# A nanobody against a Thalassobaculum DUF6634 protein

## The starting design

The target was a DUF6634 family protein from Thalassobaculum, possibly a single domain of it, and the binder was a 119-residue nanobody (VHH). All structures and binding outcomes here were predicted computationally, and none was measured.

Target sequence: MKPSQKNRYRYEIEVFERLLGDLKAIAAGGGPTETELAAAPILDLYEVSTLSLPSLAGQVDGKPVDSSESTGAHLLMLHAPKLGWARTRSGYYRLGVPADRK

Starting nanobody: EVQLVESGGGLVQPGGSLRLSCAASGFDFDDYYMSWVRQAPGKGLEWVSYIDEDGSTKNYADSVKGRFTISRDNSKNTLYLQMNSLRAEDTASYYCARNGLLLFILDVWGQGTLVTVSS

This is the structural model for those sequences.
Amino acid sequence: MKPSQKNRYRYEIEVFERLLGDLKAIAAGGGPTETELAAAPILDLYEVSTLSLPSLAGQVDGKPVDSSESTGAHLLMLHAPKLGWARTRSGYYRLGVPADRK
Amino acid sequence: EVQLVESGGGLVQPGGSLRLSCAASGFDFDDYYMSWVRQAPGKGLEWVSYIDEDGSTKNYADSVKGRFTISRDNSKNTLYLQMNSLRAEDTASYYCARNGLLLFILDVWGQGTLVTVSS
Repeated sequence: MKPSQKNRYRYEIEVFERLLGDLKAIAAGGGPTETELAAAPILDLYEVSTLSLPSLAGQVDGKPVDSSESTGAHLLMLHAPKLGWARTRSGYYRLGVPADRK
Repeated sequence: EVQLVESGGGLVQPGGSLRLSCAASGFDFDDYYMSWVRQAPGKGLEWVSYIDEDGSTKNYADSVKGRFTISRDNSKNTLYLQMNSLRAEDTASYYCARNGLLLFILDVWGQGTLVTVSS
């Protein structure tokens, strides 16, 4: 593994560790401290919009994965086709036969 | 400094073709998945395509499959999007973006290049 790739893993882990810490604080009845909010930029004229993203669809034992799950469970997070796996929000999948695209 | 710079946008008639380029600098380009994302006027962001580190895996949004081709030349630190059979609904600003470790994270963006498809 190249040094630049090790730095990428370290950076992403740190990003998610911070998010996890924030979620734990909120779950404990807290949230951002007064100091954190004072340091936060003000997002003015804000709008909540959409972003389309890659997703994973297919079948497990002949049953469609996406038919029984929330849309959040199908978000393609890690894709390792050369290693034969993918990771969604819900977990790992081994990649079998690609769909026949007509 | 990490930079992505798109080029190749412009005005084209329906059915026409354009090739977008994205010049990458300041990082090890061949270590990263890369994406194209577009934004039509007044709309949200739409992921268009991504490509893995060596170009062996390419994926496309359904709206562009069969018409668009993503490619990369790692010797030139350049990402490409060949757009064929263009339609009015392809009118958008097209952004080159670097994927983070997680595919849905786009951690470096270019400034975009405008593609207008009009009669």

Residues are numbered sequentially along each chain, not by an antibody numbering scheme.

In the starting model, the nanobody's framework residues L45 and W47 paired backbone to backbone with the target strand spanning T50 to S52. In CDR3, L103 paired with the target's M77 on another strand, while L101, L102, F104 and I105 covered a largely hydrophobic surface that included the target's Y9, F16, L53 and L78. CDR1 reached the target's K2, S4 and R8. The nanobody's Y33 and Y50 hydrogen-bonded to the target's H79, and its D52 and D54 formed salt bridges with the target's K82.

At each step a script changed the reference, meaning the best design so far, and the variant was compared with it. The starting design was the first reference.

## The CDR1 rim

Step 1 made D28G in CDR1, where the aspartate had only grazed the target's S4. For this variant, we'd expect binding to be on par with the reference's, and the change was not kept. The model could not place the variant reliably, but so marginal a side chain probably had little to lose.

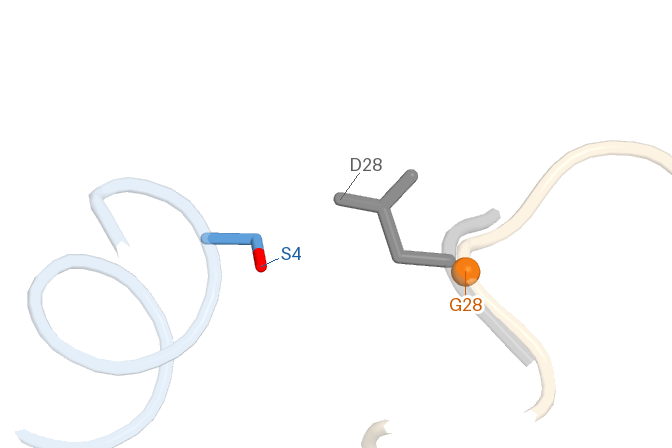
D28G beside the target's S4, with the old side chain in gray, the new one in orange and target residues in blue. The close-ups each come from a single predicted structure, whose polar contacts are dashed; some don't hold up in repeat predictions, and the text doesn't count them.

Step 2 tried D28S, putting a small, neutral hydroxyl in place of the same aspartate near the target's S4. The predicted affinity roughly equalled the reference's, so D28 stayed. The pose was again uncertain. Together, the two steps suggested that the negative charge here contributed little to the starting design.

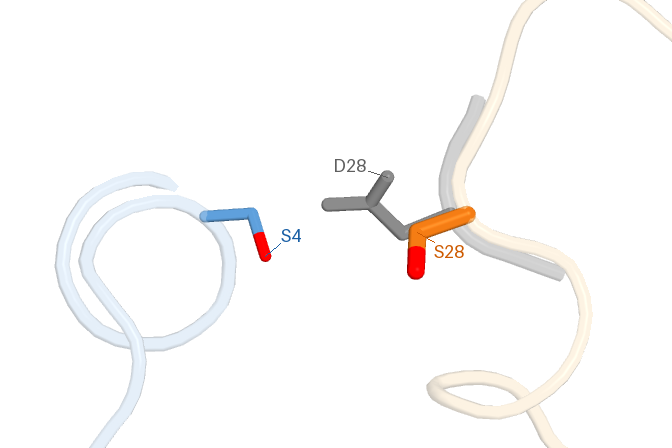
D28S with the target's S4.

## The face over the target's strands

Step 3 combined Y33D in CDR1 with Y50Q in CDR2. Y33 had hydrogen-bonded to the backbone of the target's H79, while Y50 had bonded to that histidine and rested on the target's P54. Owing to the pair, the complex was predicted to weaken, and both changes were dropped. No dependable pose emerged. Smaller polar side chains may have left this patch poorly covered, though neither change could be blamed individually.

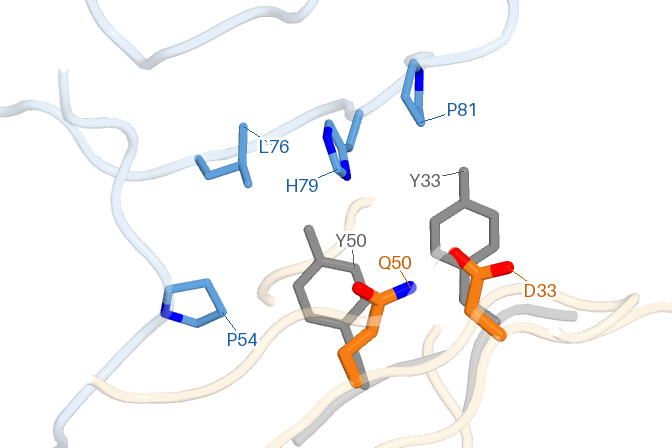
Y50Q and Y33D with the target's P54, L76, H79 and P81.

Step 4 paired Y50D with F104I. Y50 had met the target's P54 and H79, and F104 in CDR3 had lain against the target's L53, L75 and M77. In this variant, the modelled bond with the target was weaker than in the reference, so it was set aside. Its contacts could not be read with confidence. A carboxylate is costly to bury beside a proline, and isoleucine covers less surface than phenylalanine, so either could have been responsible.

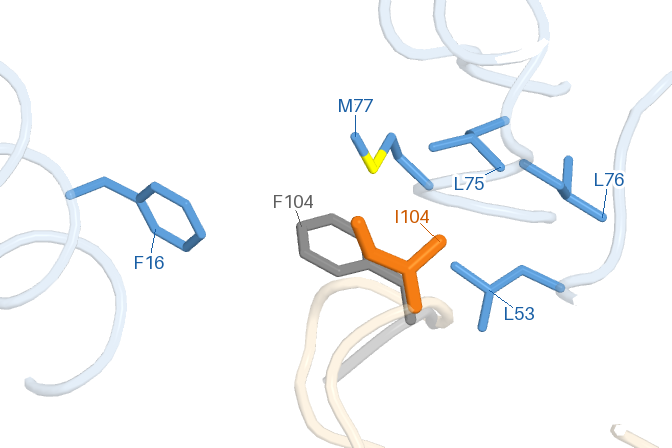
F104I with the target's F16, L53, L75, L76 and M77.

Step 5 made Y33H and D107F. Y33 had bonded to the backbone of the target's H79, and D107 in CDR3 had sat close to the like-charged E12 of the target. We'd expect this variant to bind more weakly than the reference, and it was not kept. The model did not settle on a pose. Any relief of charge repulsion was apparently outweighed, perhaps by histidine's shorter reach or by the bulk of the new phenylalanine.

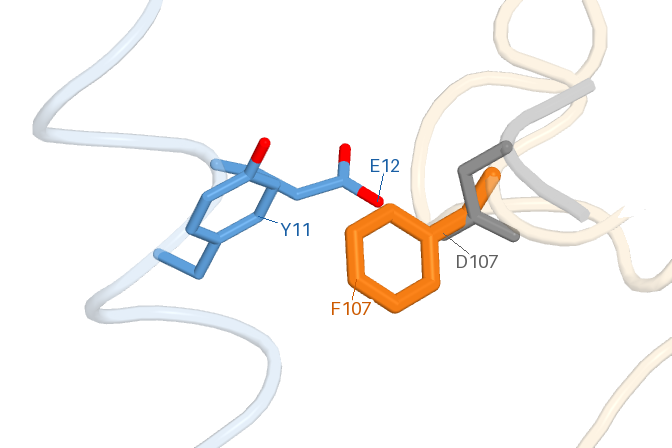
D107F with the target's Y11 and E12.

Step 6 was T57I in CDR2, where threonine had leaned on the target's P81. The computed affinity about matched the reference's, and T57 remained. The isoleucine's position was unresolved. Both residues are branched at the beta carbon, which may explain why trading a hydroxyl for more hydrocarbon made little difference.

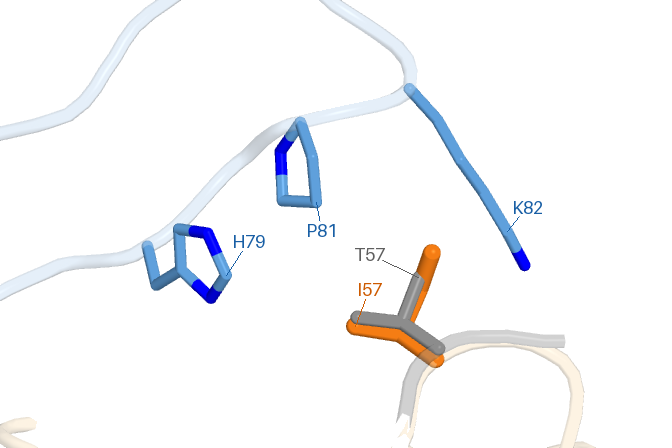
T57I with the target's H79, P81 and K82.

Step 7 shortened a CDR3 side chain with I105V. The isoleucine had touched the target's F16. With this change the complex was predicted to hold about as well as before, and the reference stood. Valine made no lasting contact with the target, which suggested that this position's packing against F16 was dispensable.

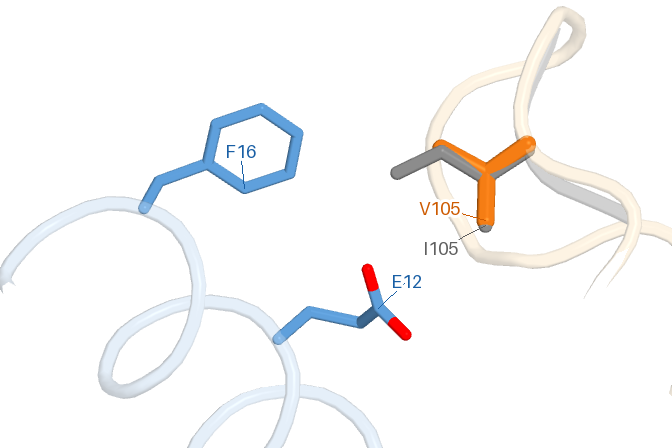
I105V with the target's E12 and F16.

Step 8 repeated I105V alongside Y50L, altering both the contact with the target's F16 and the ring against the target's P54 and H79. The predicted bond with the target was weaker than in the reference, and the pair was discarded. There was no trustworthy pose, but I105V alone had been neutral, so Y50L was the likelier cause. Hydrophobicity alone seemed insufficient at position 50, perhaps because a flat ring fits better against proline and histidine.

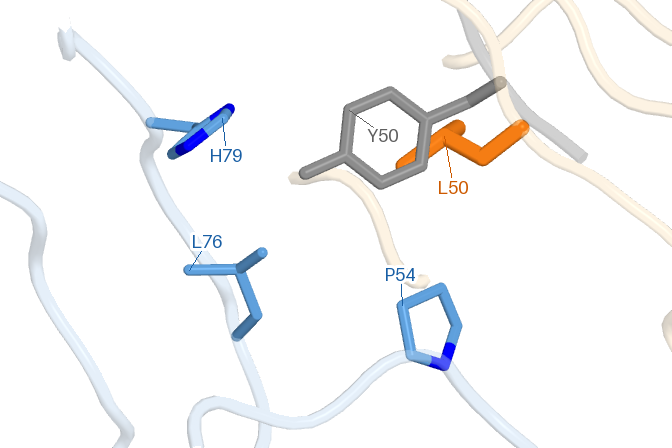
Y50L with the target's P54, L76 and H79.

## The N-terminal helix and the adjoining hydrophobic patch

Step 9 made D31Q in CDR1. The aspartate had formed a salt bridge with the target's K2, a hydrogen bond to its S4 and a backbone hydrogen bond to its R8. For D31Q, we'd expect binding on par with the reference's, so D31 was retained. Glutamine lay against K2 and kept the backbone bond to R8, but lost the salt bridge and the bond to S4. Those interactions were probably worth little at an edge where water competes for them.

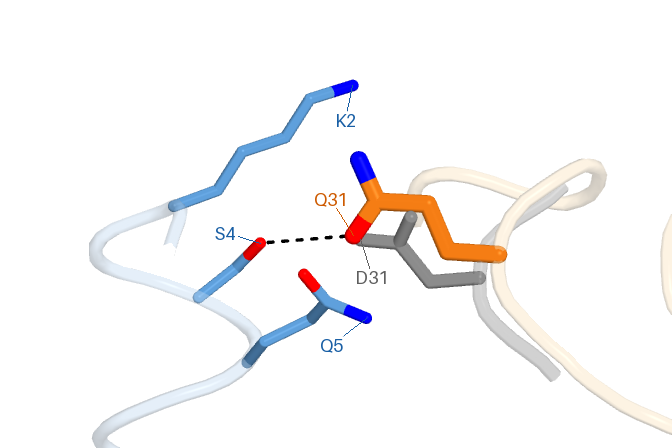
D31Q with the target's K2, S4 and Q5.

Step 10 combined D30I with L101N. D30 had only brushed the target's K2, whereas L101 had packed against the target's Y9 and E12. The predicted affinity trailed the reference's, and neither change was kept. The variant could not be positioned with confidence. Losing the leucine's nonpolar cover on the helix was a plausible cause, although an exposed isoleucine at position 30 could also have contributed.

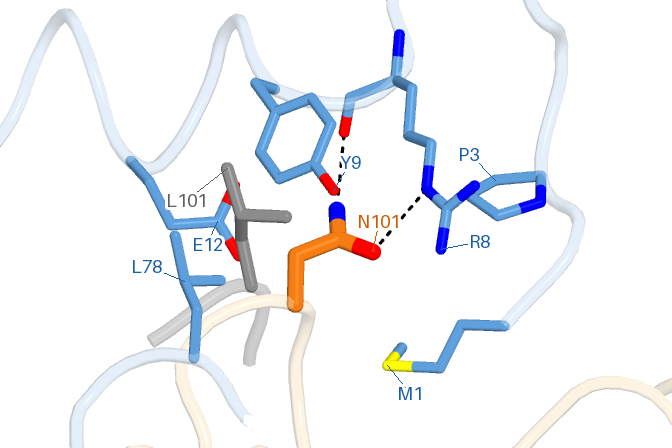
L101N with the target's M1, P3, R8, Y9, E12 and L78.

Step 11 made T57L and F104Y. T57 had contacted the target's P81, and F104 the target's L53, L75 and M77. Owing to these changes, the modelled complex weakened, and the reference was unchanged. No clear pose was obtained. Since position 57 had tolerated isoleucine, suspicion fell more on a tyrosine hydroxyl entering a nonpolar site, but leucine at 57 was never tested alone.

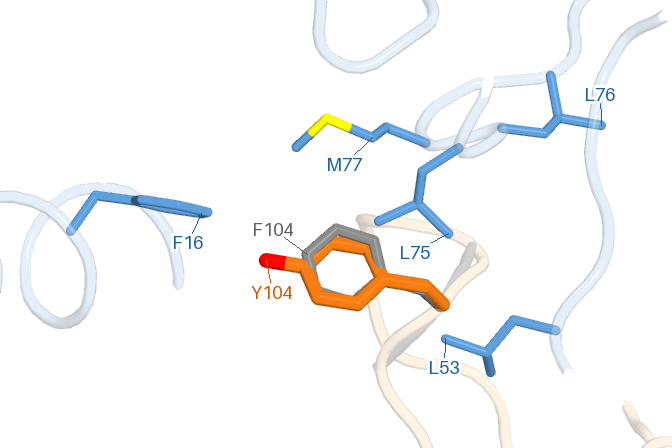
F104Y with the target's F16, L53, L75, L76 and M77.

Step 12 was Y32K in CDR1, where the tyrosine ring had lain against the target's R8. In this variant, the computed bond with the target was weaker than in the reference, and lysine was rejected. Its placement was uncertain, but a positive charge beside an arginine would be expected to repel it.

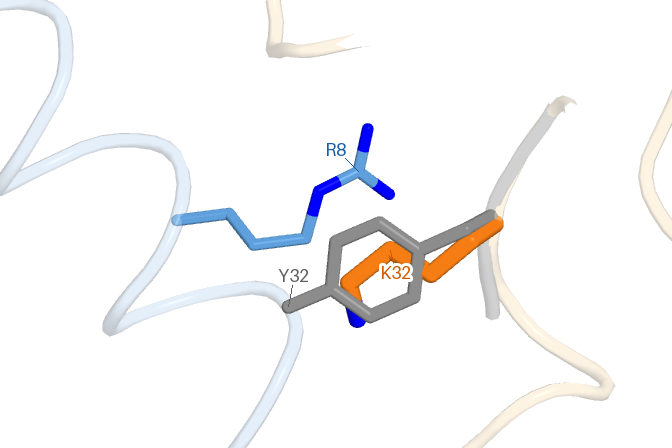
Y32K, laid onto the earlier design's pose, with the target's R8.

Step 13 made L102D in CDR3. The leucine had nestled among the target's F16, M77 and L78. For L102D, we'd expect weaker binding than the reference's, so leucine stayed. The model offered no reliable pose. Aspartate would have to shed its bound water to enter this oily patch, with no positive partner among those residues to compensate.

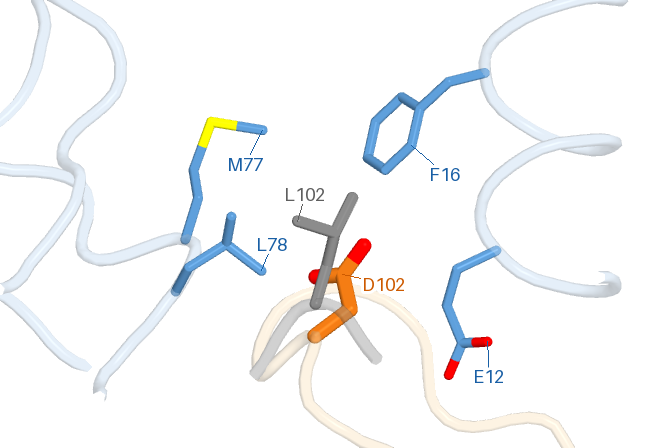
L102D with the target's E12, F16, M77 and L78.

Step 14 tried Y32Q, another replacement for the ring against the target's R8. The predicted affinity exceeded the reference's, and this variant became the new reference. Glutamine hydrogen-bonded to R8, plausibly because its neutral amide can accept a bond from arginine without the repulsion lysine would bring.

Other contacts shifted too, so that bond may not explain the whole gain. The nanobody's D28 gained a salt bridge with the target's K2, and its E46 settled against the target's S52. Its D31 lost the bonds to the target's S4 and R8, and its W47 lost a hydrogen bond to S52 while keeping the backbone pairing.

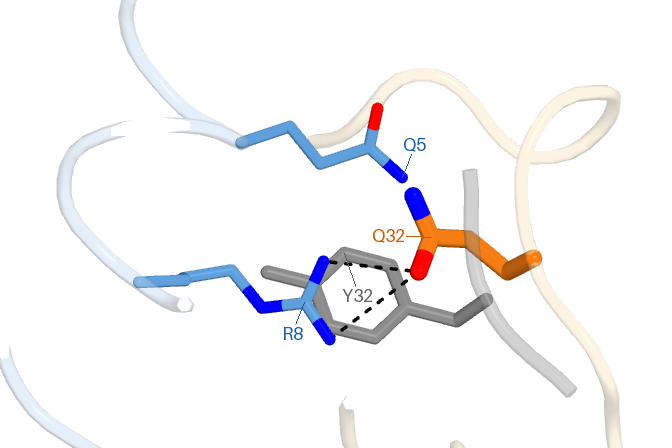
Y32Q with the target's Q5 and R8.

## CDR3 along the helix

Step 15 combined G100F with I105N. G100 had scarcely reached the target's R8 and E12, and in this reference I105 rested on the target's E12 and F16. Owing to the pair, the complex was predicted to strengthen, and both changes were carried forward.

F100 spread across the target's R8, Y11 and E12 and made a backbone hydrogen bond to R8, while N105 hydrogen-bonded to E12. The nanobody's L101 and L102 also gained packing on the helix. Its R98 no longer sat close to the like-charged R8, though its D28 lost contact with the target's K2. The ring probably covered helix surface that glycine had left bare, and the amide suited the glutamate, but their contributions were not separated.

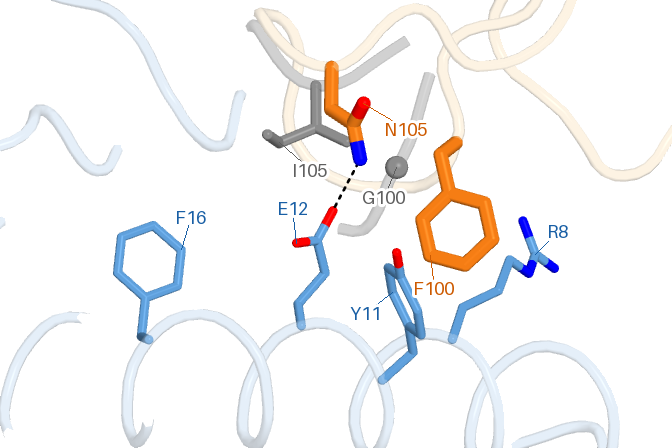
G100F and I105N with the target's R8, Y11, E12 and F16.

Step 16 made L101I and L102T. L101 now touched the target's R8, Y9, E12 and L78, and L102 touched the target's E12, F16, M77 and L78. The modelled bond with the target was weaker than in the reference, so both leucines stayed. I101 lost L78 but gained a backbone hydrogen bond to E12. T102 kept the same neighbors and also bonded to E12. The added bonds apparently did not make up for a poorer hydrophobic fit by the beta-branched side chains.

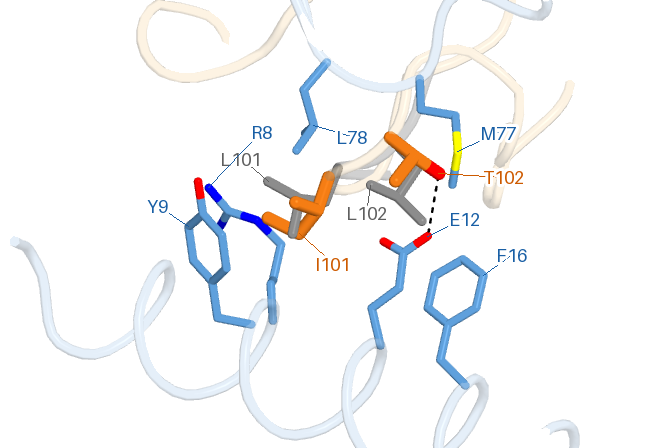
L101I and L102T with the target's R8, Y9, E12, F16, M77 and L78.

Step 17 changed the same leucines, which spanned the target's helix and its M77 and L78, through L101F and L102N. For this variant, we'd expect binding to be far weaker than the reference's, and it was dropped. No credible pose was found. The ring may have crowded the helix, and asparagine, like aspartate and threonine before it, would have brought polarity into the patch around the target's F16.

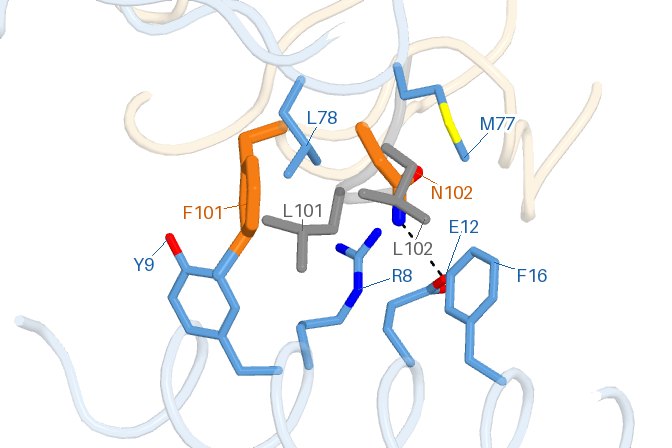
L101F and L102N with the target's R8, Y9, E12, F16, M77 and L78.

## CDR1 and CDR2 on either side of CDR3

Step 18 made Q32Y and Y50F. Q32 had hydrogen-bonded to the target's R8, and Y50 had packed on the target's P54 and bonded to its H79. The predicted affinity surpassed the reference's, and the variant took its place as the reference.

The restored Y32 lay against R8 again. F50 gave up the hydrogen bond but packed on the target's P54, L76 and H79. The nanobody's Y33 and T57 gained contacts with H79, while its L103 lost side-chain packing on the target's M77. Removing the hydroxyl may have let the ring and its neighbors close around the histidine. Glutamine's earlier advantage at position 32 made Y50F the likelier source of the gain, but CDR3 had changed since then, and neither change was isolated here.

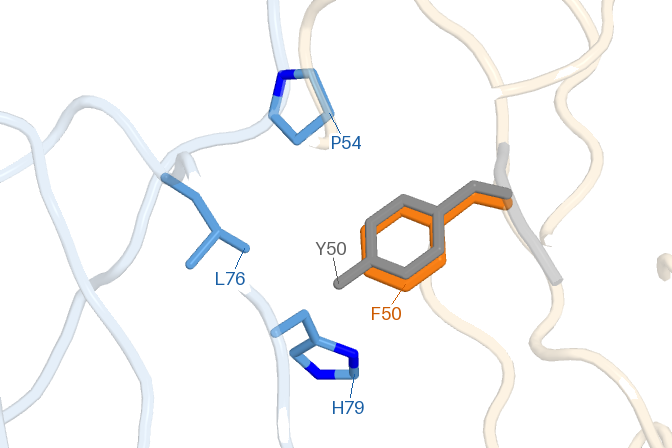
Y50F with the target's P54, L76 and H79.

Step 19 paired D31W with F50V. D31 had held a salt bridge with the target's K2, and F50 had covered the target's P54, L76 and H79. Owing to these changes, the complex was predicted to weaken greatly, and neither was kept. The pose could not be established. Valine probably left a gap where the ring had been, in line with the other nonaromatic replacements at position 50. Although position 31 had tolerated glutamine, the much bulkier tryptophan may have added to the loss.

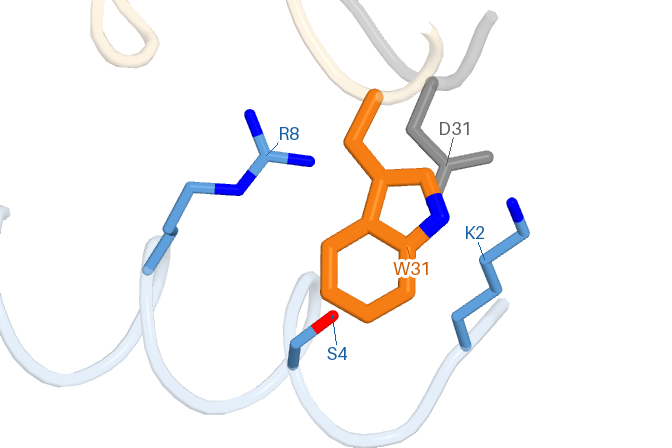
D31W with the target's K2, S4 and R8.

## The resulting complex

The best design was the step 18 variant, which differed from the start by Y50F, G100F and I105N. It was predicted to bind far better than the starting design, with moderate confidence in the modelled interface.

Final nanobody: EVQLVESGGGLVQPGGSLRLSCAASGFDFDDYYMSWVRQAPGKGLEWVSFIDEDGSTKNYADSVKGRFTISRDNSKNTLYLQMNSLRAEDTASYYCARNFLLLFNLDVWGQGTLVTVSS

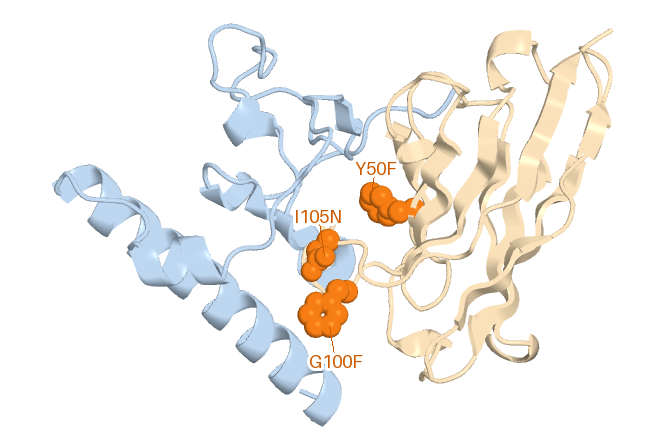
The whole final complex, with the target in pale blue, the nanobody in pale orange and side chains that differ from the start as orange spheres.

## What the target wants from a binder

The predictions favored a hydrophobic CDR3 bridging the target's helix and strands. The nanobody's L101 sat against the target's Y9, its L102 against F16, M77 and L78, and its F104 against L53 and M77. Every variant that replaced one of these fared worse, though only L102D was tested alone. On the helix, the favored combination was a ring at binder position 100, over the target's R8 and Y11, and a neutral amide at 105 facing the target's E12.

Around the target's P54 and H79, the predictions favored an aromatic ring at binder position 50, with phenylalanine in the best design, and tyrosine at 33. Binder position 32 accepted tyrosine or glutamine beside the target's R8, while positions 28, 31 and 57 tolerated modest single changes. The backbone pairing through the nanobody's L45, W47 and L103 persisted in the best design, as did the salt bridges from its D52 and D54 to the target's K82, but none of these residues was varied.

The models argued for avoiding a positive charge beside the target's R8, polar or charged side chains in the hydrophobic patch, and loss of the ring at binder position 50.